# Interface review of a minibinder against an NAD(P)-binding domain-containing protein

The target was an NAD(P)-binding domain-containing protein, possibly a single domain of it.

Target sequence: MKITLFGATGQLGSECLQQAVAAGHELTILVRSAKKISAELRSKVCVVEGDALCPEDVWRVIAADTDAVLFAIGVDKHSPPDLCTDVTRIILDALRGDCGARFIWCGGGSTFVEQDVIGFGAKFVRKFAETFMSLRHIDKEHQYLLLKSYPDIPHIGVRPLQMTPGPMRGDYRLGFDRFNGFSRISFADCAHAMLAMLEDDRWLHRAPIVQY

Starting binder sequence: MKFFGEGMNEEELMDEVEKQFNKAYYEYYGEPPSPEILEKFSEILELLREFYRENGSATEIYSGFMSFLRNYFR

In silico complex, binder last:
């Protein structure tokens, strides 16, 4: 498949990149500095230097024959406010043209959806997030709400609460139940779930929790 | 934390969780939690107490809480 990846240099995005290349997908990545990409990797993927907050730079990496876009941008307290939301809006507007690409995005586990069935641990996380809103949590909330306003784009989300370093095990679950609020997933398995969603219609316009 | 290798009872767990919340709050907002913020956190902490009572591992809950704070306030 022809895949455009955002956030390729982050912990999740680097796993998406490595696994997509190993699966034989044709990758285009948008990065701030091409110097951070090894010469070996540059021989295997199309590297475009630019800013995901710049619409023209996003338009250069999304073509009419693009099959999917993977969104793996991570945020922290030093990121611009609404970074994930603003980049997502630019991408979704670009996809509304004549591109039929699937949009697969990593959300936040503190963003609850109507389908969620939660126990005390997840109730703690929900109440905590409602009381002590961080900039990261607010951005992920806005991103989810934005995606609900694009029913014409085939989008699928994954919601990890805690991503950690670790191997690709393949033994995670996707769903809306048994989310205990302290669940974990490796970056490698979260990336595996995102790539599995390239051709899995069960999750269209949904964003299941990914966890062990 | 100094008790990680030794078991904690429920009250010791809640005390350590509140201590680490205060520290993470200060690092994120640049000021200590007000009495009102601490009261709100104490009310929320009861949900974590119920989770502990269902699951019974202070070590795992403390580790999960620390990881949650690190990721949430990142």
């Amino acid at each position: 498949m022809k895949i455009t990846l955002f956030g390729a240099t982050g912990q999740l995005g680097s796993e998406c990149l490595q696994q997509a290349v190993a699966a034989g997908h044709e990758l285009t990545i948008l990065v701030r500095s091409a110097k951070k990409i090894s010469a070996e990797l540059r021989s295997k993927v199309c590297v475009v230097e630019g800013d995901a907050l710049c619409p023209e730079d996003v338009w250069r990496v999304i073509a009419a024959d693009t099959d999917a876009v993977l969104f793996a941008i991570g945020v922290d307290k030093h990121s611009p406010p609404d970074l994930c939301t603003d980049v997502t809006r630019i991408i979704l507007d670009a996809l509304r043209g004549d591109c039929g690409a699937r949009f697969i995005w990593c959300g936040g586990g503190s963003t609850f959806v109507e389908q969620d069935v939660i126990g005390f641990g997840a109730k703690f996380v929900r109440k905590f997030a409602e009381t002590f809103m961080s900039l990261r949590h607010i951005d992920k909330e806005h991103q989810y709400l934005l995606l609900k306003s694009y029913p014409d784009i085939p989008h699928i989300g994954v919601r990890p609460l805690q991503m950690t370093p670790g191997p690709m095990r393949g033994d995670y679950r996707l769903g809306f139940d048994r989310f205990n609020g302290f669940s974990r997933i490796s970056f490698a398995d979260c990336a595996h779930a995102m790539l599995a969603m390239l051709e899995d219609d069960r999750w269209l316009h949904r964003a299941p929790i990914v966890q062990y | 934390m100094k008790f990680f290798g030794e078991g904690m009872n429920e009250e010791e767990l809640m005390d350590e969780v509140e201590k680490q919340f205060n520290k993470a709050y200060y690092e994120y907002y640049g000021e200590p939690p007000s009495p009102e913020i601490l009261e709100k956190f104490s009310e929320i902490l009861e949900l974590l107490r119920e989770f502990y009572r269902e699951n019974g591992s202070a070590t795992e809950i403390y580790s999960g809480f620390m990881s949650f704070l690190r990721n949430y306030f990142r």

All structures and effects on binding described here came from computation, not from experiment.

## Tyr28, the second helix and the C-terminus

Consider Y28A/L48A/N71H/R74K. Relative to the starting design, the first incumbent, predicted affinity fell sharply. Binder Tyr28 had lain against target Lys77 and Ser134, and binder Leu48 against target Phe124 and Phe182, while the backbones of binder Asn71 and Arg74 had hydrogen-bonded to target Arg136 and Lys77, respectively. The variant could not be placed reliably. The alanines plausibly removed useful packing, but no substitution could be singled out.

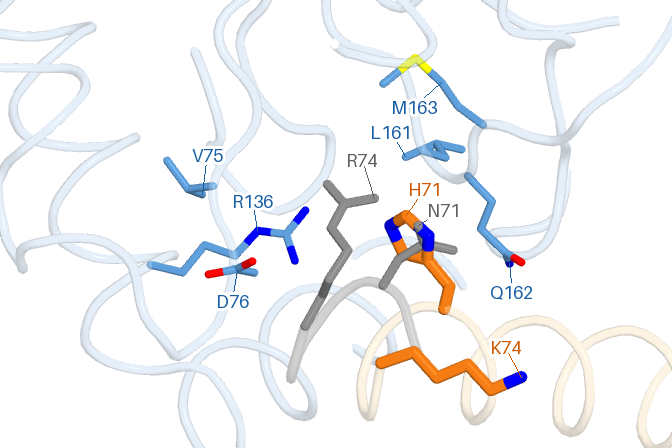
Binder substitutions N71H/R74K near target Asp76, Arg136 and Gln162, with old side chains gray, new ones orange and target residues blue. In every panel, a dashed line is a polar contact in that particular model; a bond that most other predictions lack is treated as absent in the text.

Once I44F/L47Q/E54Y/F73T was made, the modelled interaction was severely undermined. Ile44 and Leu47, on the binder's second helix, had both rested on target Phe124 and Lys127. Binder Glu54 had met target Phe120, and binder Phe73 target Phe128. No trustworthy pose emerged, so crowding at position 44 and lost hydrophobic surface at 47 and 73 remained conjectures.

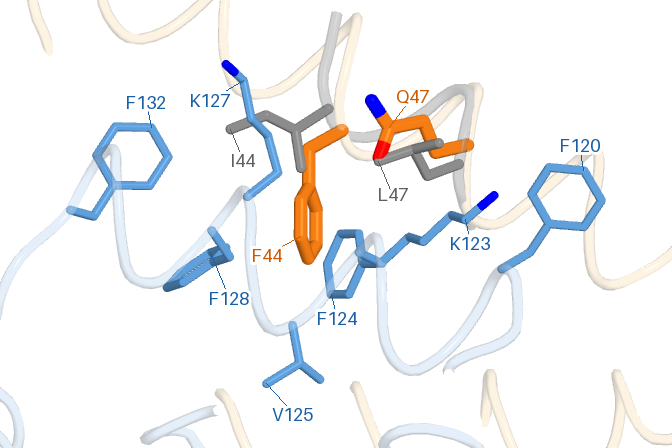
I44F/L47Q laid onto the earlier design's pose, with target Phe124, Lys127 and Phe128.

When the binder took on Y28F/E50D, the result was a large predicted loss of binding. Binder Tyr28 had hydrogen-bonded to the backbone of target Leu135, and binder Glu50 had leaned on target Phe120. Neither replacement kept a stable contact, and binder Tyr72 and Phe73 lost target Ala129 and Phe128, respectively. Both substitutions looked conservative, yet the missing hydroxyl, the shorter acid or both apparently mattered.

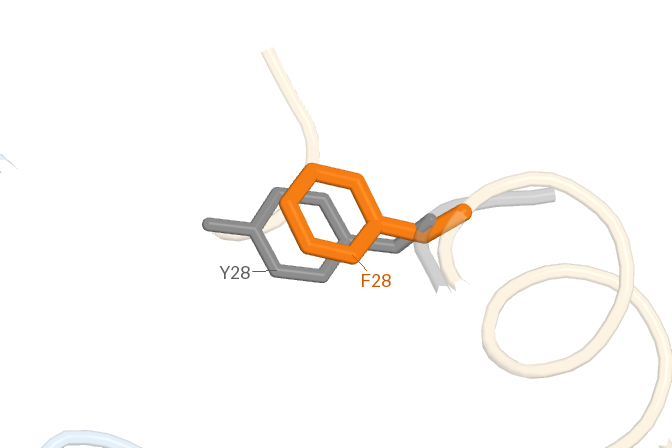
Y28F, with the old binder laid onto the new pose and no target residues drawn.

Consider Y28R/E54L/Y72F/R74Q. Computed affinity was far below the incumbent's. Tyr72, on the binder's third helix, had nestled among target Phe128, Ala129, Phe132, Ser134 and His137 and hydrogen-bonded to the backbone there. Phenylalanine, lacking the hydroxyl, retained only Phe128. Binder Arg28 merely grazed target Lys77 and binder Gln74 held no lasting contact, although binder Leu54 still reached target Phe120. The lost hydrogen bonds may have contributed.

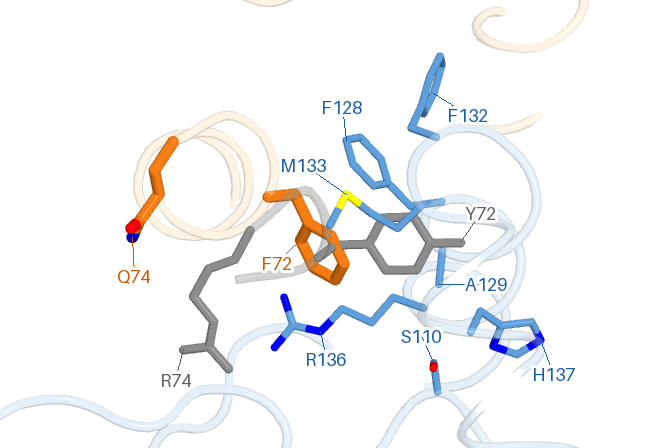
Y72F/R74Q with target Phe128, Ala129, Phe132 and Arg136.

## The second and third helices

Once I37V/L47Y was made, the predicted interaction was strengthened, and this variant became the incumbent. Binder Val37 met target Phe132 as isoleucine had, and binder Tyr47 kept leucine's target partners, Lys123, Phe124 and Lys127. A tyrosine ring offers a broad face to phenylalanine and to the aliphatic stems of lysines, which may have suited this site. Binder Asn71 also gained a hydrogen bond to the backbone of target Leu161. Neither substitution was tested alone.

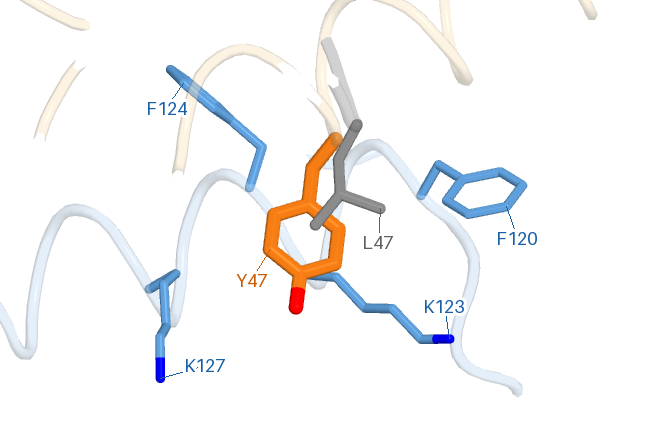
L47Y with target Phe120, Lys123, Phe124 and Lys127.

When the binder took on L45A/N55Q/N71Y/Y72N, the result was an improvement in predicted binding, and all four substitutions were carried forward. Binder position 71 exchanged its hydrogen bond to target Leu161 for packing against Thr164 and Pro165, and proline is a common partner for aromatic rings. Binder position 72 gave up target Phe128 and Ala129 but hydrogen-bonded through its backbone to target Arg136.

Binder Phe73 also gained target Phe132, and the charge of binder Arg74 no longer sat near that of target Arg136. On the binder's second helix, Ala45 only brushed target Phe124 and Gln55 stayed off the interface. The rearranged C-terminal region was therefore the likelier source of the gain.

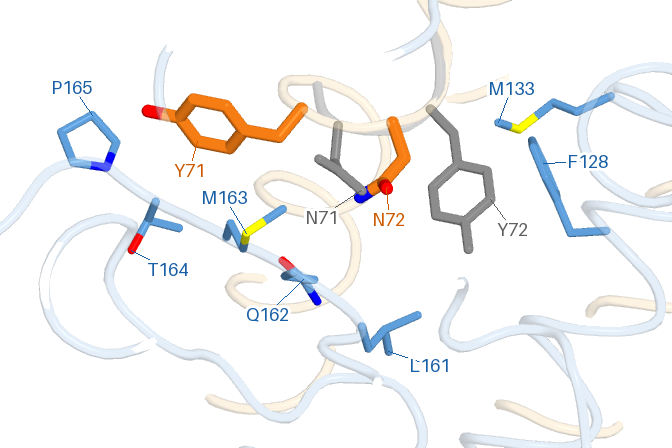
N71Y/Y72N with target Phe128, Met133, Thr164 and Pro165.

Consider F21M/S63E/G64L/R74Q. Against the new incumbent, expected affinity dropped steeply. Binder Phe21 had spanned target Phe128 and Phe132, whereas methionine reached only the latter. Binder Leu64 added packing against target Phe182, Glu63 lost a faint contact with target Arg184, and Gln74 lost the backbone hydrogen bonds to target Lys77 and Arg136. Binder Phe41 left target Phe124 and Phe128, suggesting a shifted fit that new contacts, including a salt bridge from binder Glu43 to target Lys127, did not offset.

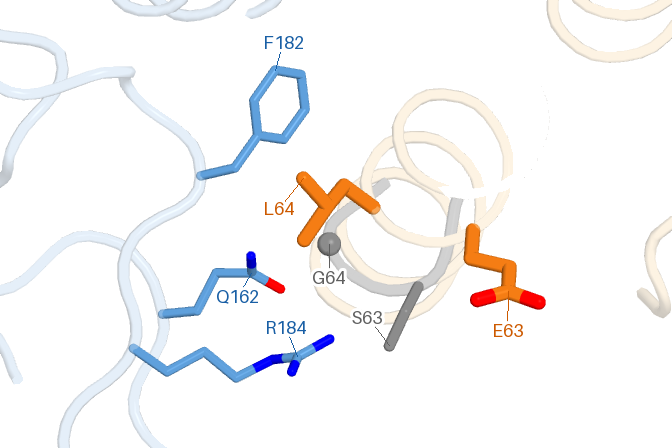
S63E/G64L with target Gln162, Phe182 and Arg184.

Once I44M/Y47F/S63A/Y71E was made, the modelled interaction was weakened. Binder Met44 added target Phe132 to its partners, while binder Phe47 traded target Lys127 for Phe120. Binder Ala63 had no persistent contact, and binder Glu71 gave up target Thr164 and Pro165 for a glancing approach to Met163. Replacing that ring with a carboxylate was a plausible cost, though inseparable from the other changes.

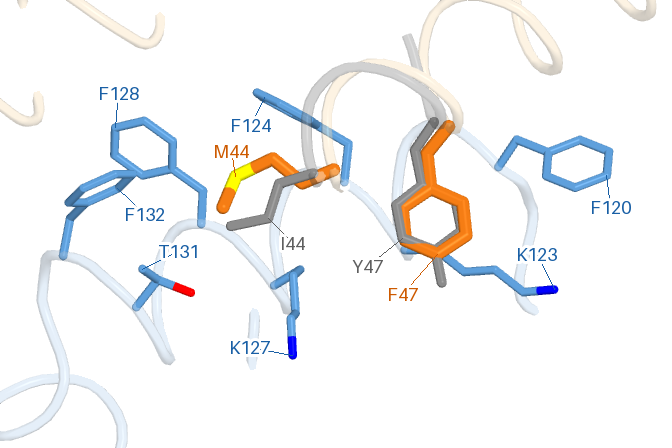
I44M/Y47F with target Phe120, Phe124, Lys127 and Phe132.

When the binder took on Y47D/S63N, the result was a predicted loss of binding. Binder Asp47 formed a salt bridge with target Lys127 and kept Phe124 but lost Lys123, and binder Asn63 no longer grazed target Arg184. The charge pair seemingly did not make up for the ring's coverage, perhaps because exposed salt bridges compete with water.

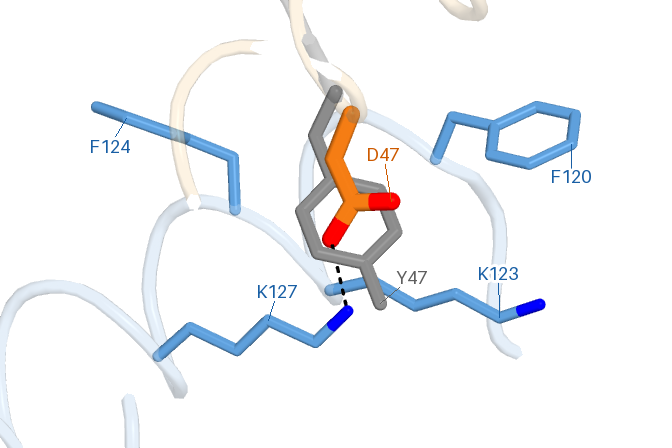
Y47D with target Phe120, Lys123, Phe124 and Lys127.

## Around target Thr131, Phe132 and Lys77

Consider V37L/K40L/A45V/R74H. Relative to the incumbent, predicted affinity was greatly lowered. Binder Val37 and Lys40 had rested on target Phe132 and Thr131, respectively, binder Ala45 had skimmed target Phe124, and the backbone of binder Arg74 had bonded to target Lys77 and Arg136. The modelled complex was too uncertain to show which substitution mattered.

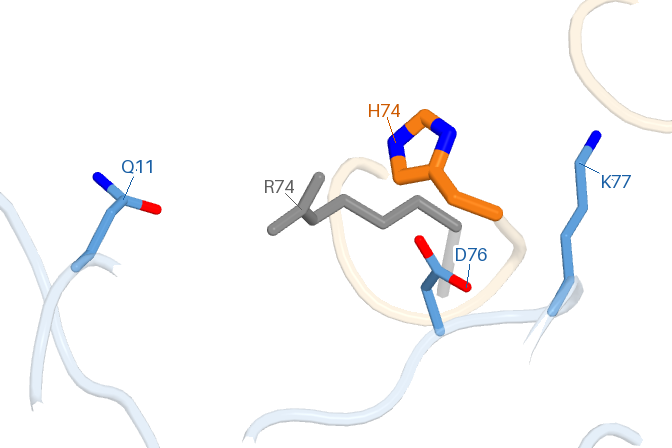
R74H laid onto the earlier design's pose, with target Gln11, Asp76 and Lys77.

Once V37F/K40I/F51H/R74M was made, the computed interaction was badly undermined. Besides altering binder positions 37, 40 and 74 again, this variant put a smaller, more polar ring where binder Phe51 had covered target Gly121 and Phe182. It too lacked a dependable pose, leaving no new contacts to explain the loss.

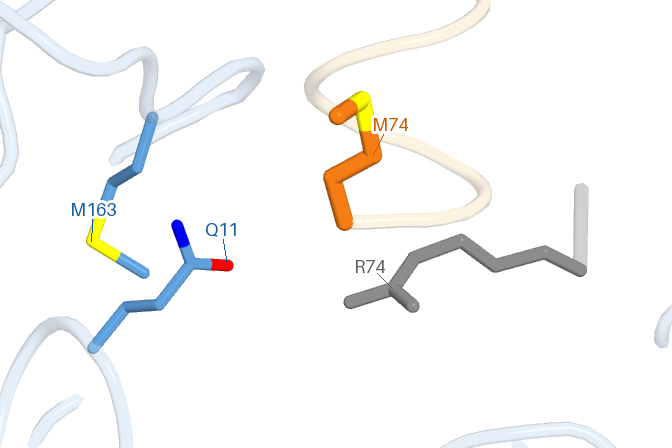
R74M laid onto the earlier design's pose, with target Gln11 and Met163.

When the binder took on E27D/F41Y, the result was weaker predicted binding. Binder Phe41 had sat among target Phe124, Phe128 and Phe132, but tyrosine made only slight contact with Phe132. A hydroxyl may have been poorly accommodated in so nonpolar a cluster. However, binder position 27 also lost its backbone hydrogen bond to target Lys77, so either substitution could have been responsible.

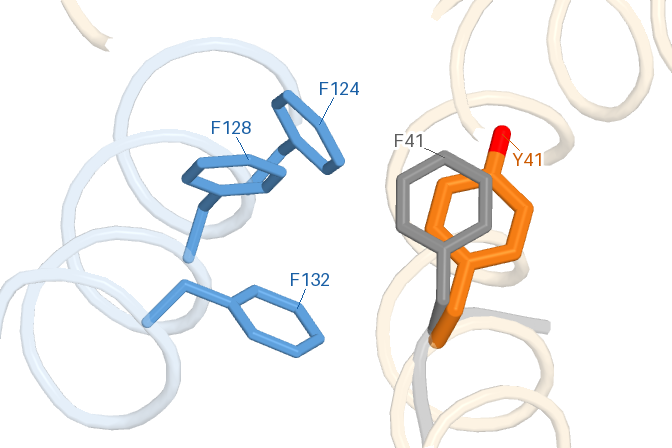
F41Y with target Phe124, Phe128 and Phe132.

## The target's aromatic helix and its flanks

Consider E39A/I44V/E50M/S63N. Predicted affinity was neither clearly raised nor lowered, and the incumbent stayed. Binder Val44 kept target Phe124, Lys127, Phe128 and Thr131, and binder Met50 lay on target Phe120 as glutamate had, suggesting that the charge was dispensable there. Binder Ala39 remained outside the interface and Asn63 at its margin, by target Arg184. Packing shifted around binder Val37, Phe41 and Tyr71 with little net effect.

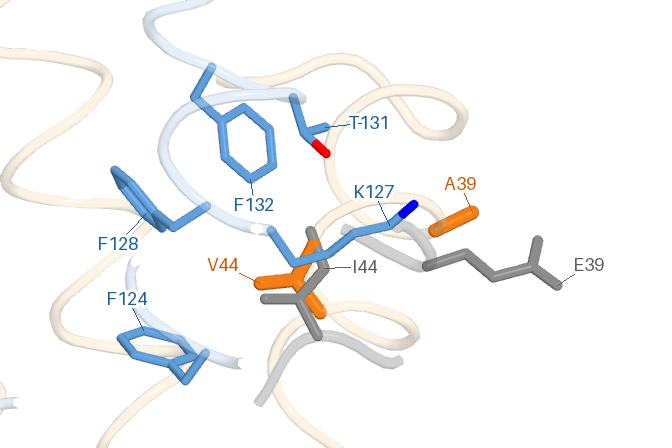
E39A/I44V with target Phe124, Lys127, Phe128 and Thr131.

Once Y25S/F65M/S67Y/F68Y was made, the modelled interaction was greatly weakened. Binder Phe68 had lain among target Phe124, Val125, Phe128 and Phe182, with binder Phe65 also on Phe124. Binder Ser67 had hydrogen-bonded to target Gln162, while binder Tyr25 had scarcely reached target Phe132. Extra bulk at 67 and a hydroxyl at 68 may have disrupted the third helix's fit, but no reliable pose was available to check this.

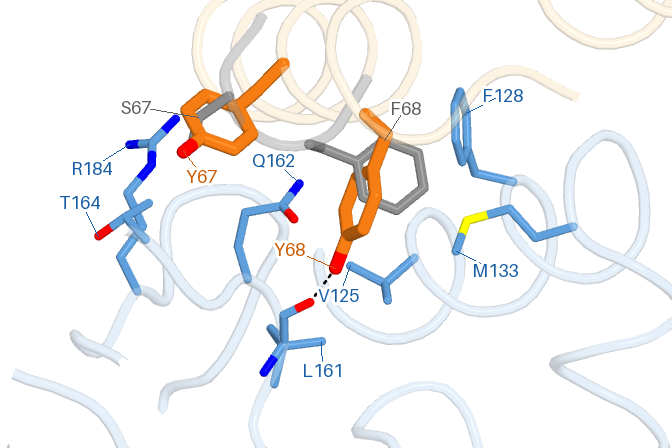
S67Y/F68Y with target Val125, Phe128, Leu161 and Gln162.

When the binder took on E27Y/Y47Q, the result was a large loss of computed binding. Binder Gln47 only brushed target Phe120 and Phe124, leaving the lysines that tyrosine had covered. At binder position 27, the backbone hydrogen bond to target Lys77 gave way to a light touch. Binder Glu50 also lost target Phe120, and binder Ser67 its bond to target Gln162, suggesting a wider loosening.

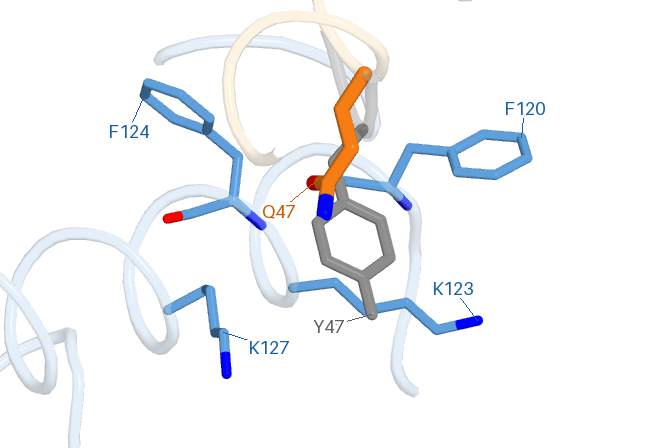
Y47Q with target Phe120, Lys123, Phe124 and Lys127.

Consider Y47K/L69N. Expected affinity was much lower than the incumbent's, and the binder's placement was unresolved. In the earlier pose, binder Lys47 would have brought a positive charge beside target Lys123 and Lys127, and binder Asn69 a polar amide where leucine had met target Phe128. Repulsion and lost hydrophobic packing were both reasonable inferences.

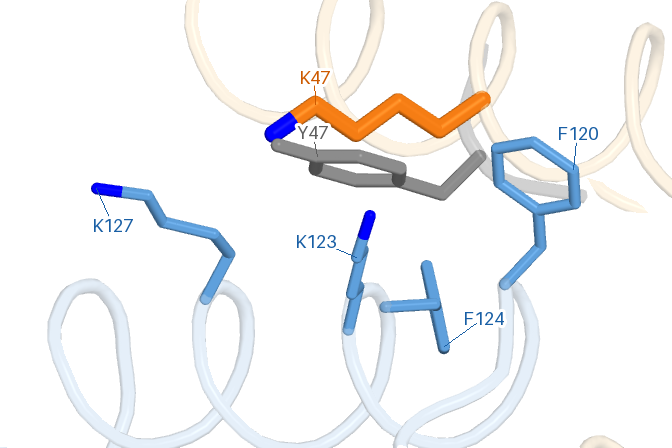
Y47K laid onto the earlier design's pose, with target Lys123, Phe124 and Lys127.

Once Y28F/Y47L/T59D/N72Y was made, the predicted interaction was strongly undermined. Binder Phe28 lost tyrosine's packing against target Lys77 and its hydrogen bond to target Arg136. Binder Leu47 lost target Lys127, and binder Asp59 stayed clear of the interface. The restored binder Tyr72 engaged target Phe128, Ala129, Met133 and Ser134, but binder Tyr29 and Phe73 lost target Phe132, and the charge of binder Arg74 returned near target Arg136. The local gain at position 72 apparently could not outweigh these losses.

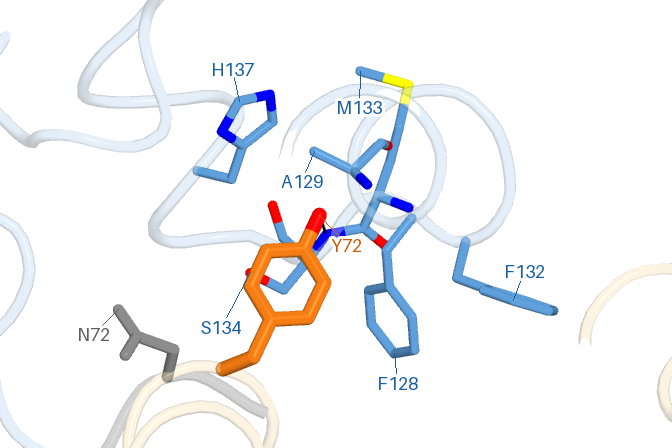
N72Y, with the old binder laid onto the new pose, beside target Phe128, Ala129, Met133 and Ser134.

## The interface as a whole

The best design carried I37V/L45A/L47Y/N55Q/N71Y/Y72N. It was predicted to bind far better than the starting design, and its interface was modelled with confidence.

Final binder sequence: MKFFGEGMNEEELMDEVEKQFNKAYYEYYGEPPSPEVLEKFSEIAEYLREFYREQGSATEIYSGFMSFLRYNFR

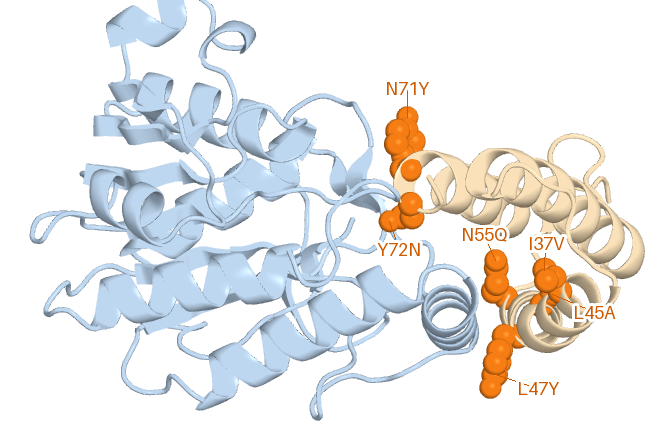
The whole final complex, with the target pale blue, the binder pale orange and side chains that differ from the start as orange spheres.

The predictions favored a hydrophobic face over target Phe124, Phe128, Phe132 and Phe182. The binder supplied it with phenylalanines at 21, 41, 51, 65, 68 and 73 and aliphatic side chains at 37, 44, 48 and 69, with valine tolerated at 44. Around that face, they favored binder Tyr47 across target Lys123, Phe124 and Lys127, and binder Tyr71 on target Thr164 and Pro165, accompanied by binder Asn72. Polar anchors came from binder Tyr28 to target Arg136, binder Ser67 to target Gln162, and the backbones of binder Glu27 and Arg74 to target Lys77.

The predictions disfavored variants that added polarity to the binder's hydrophobic face at 41, 51, 68 or 69, added bulk at 64 or 67, or replaced Tyr28, Tyr47 or Tyr71. Every variant replacing binder Arg74 also fared far worse, which its backbone contacts did not readily explain. Because substitutions always came in groups, these preferences remained inferences. Overall, the predictions favored keeping the target's phenylalanines covered and the binder's flanking tyrosines in place over trading that packing for a salt bridge.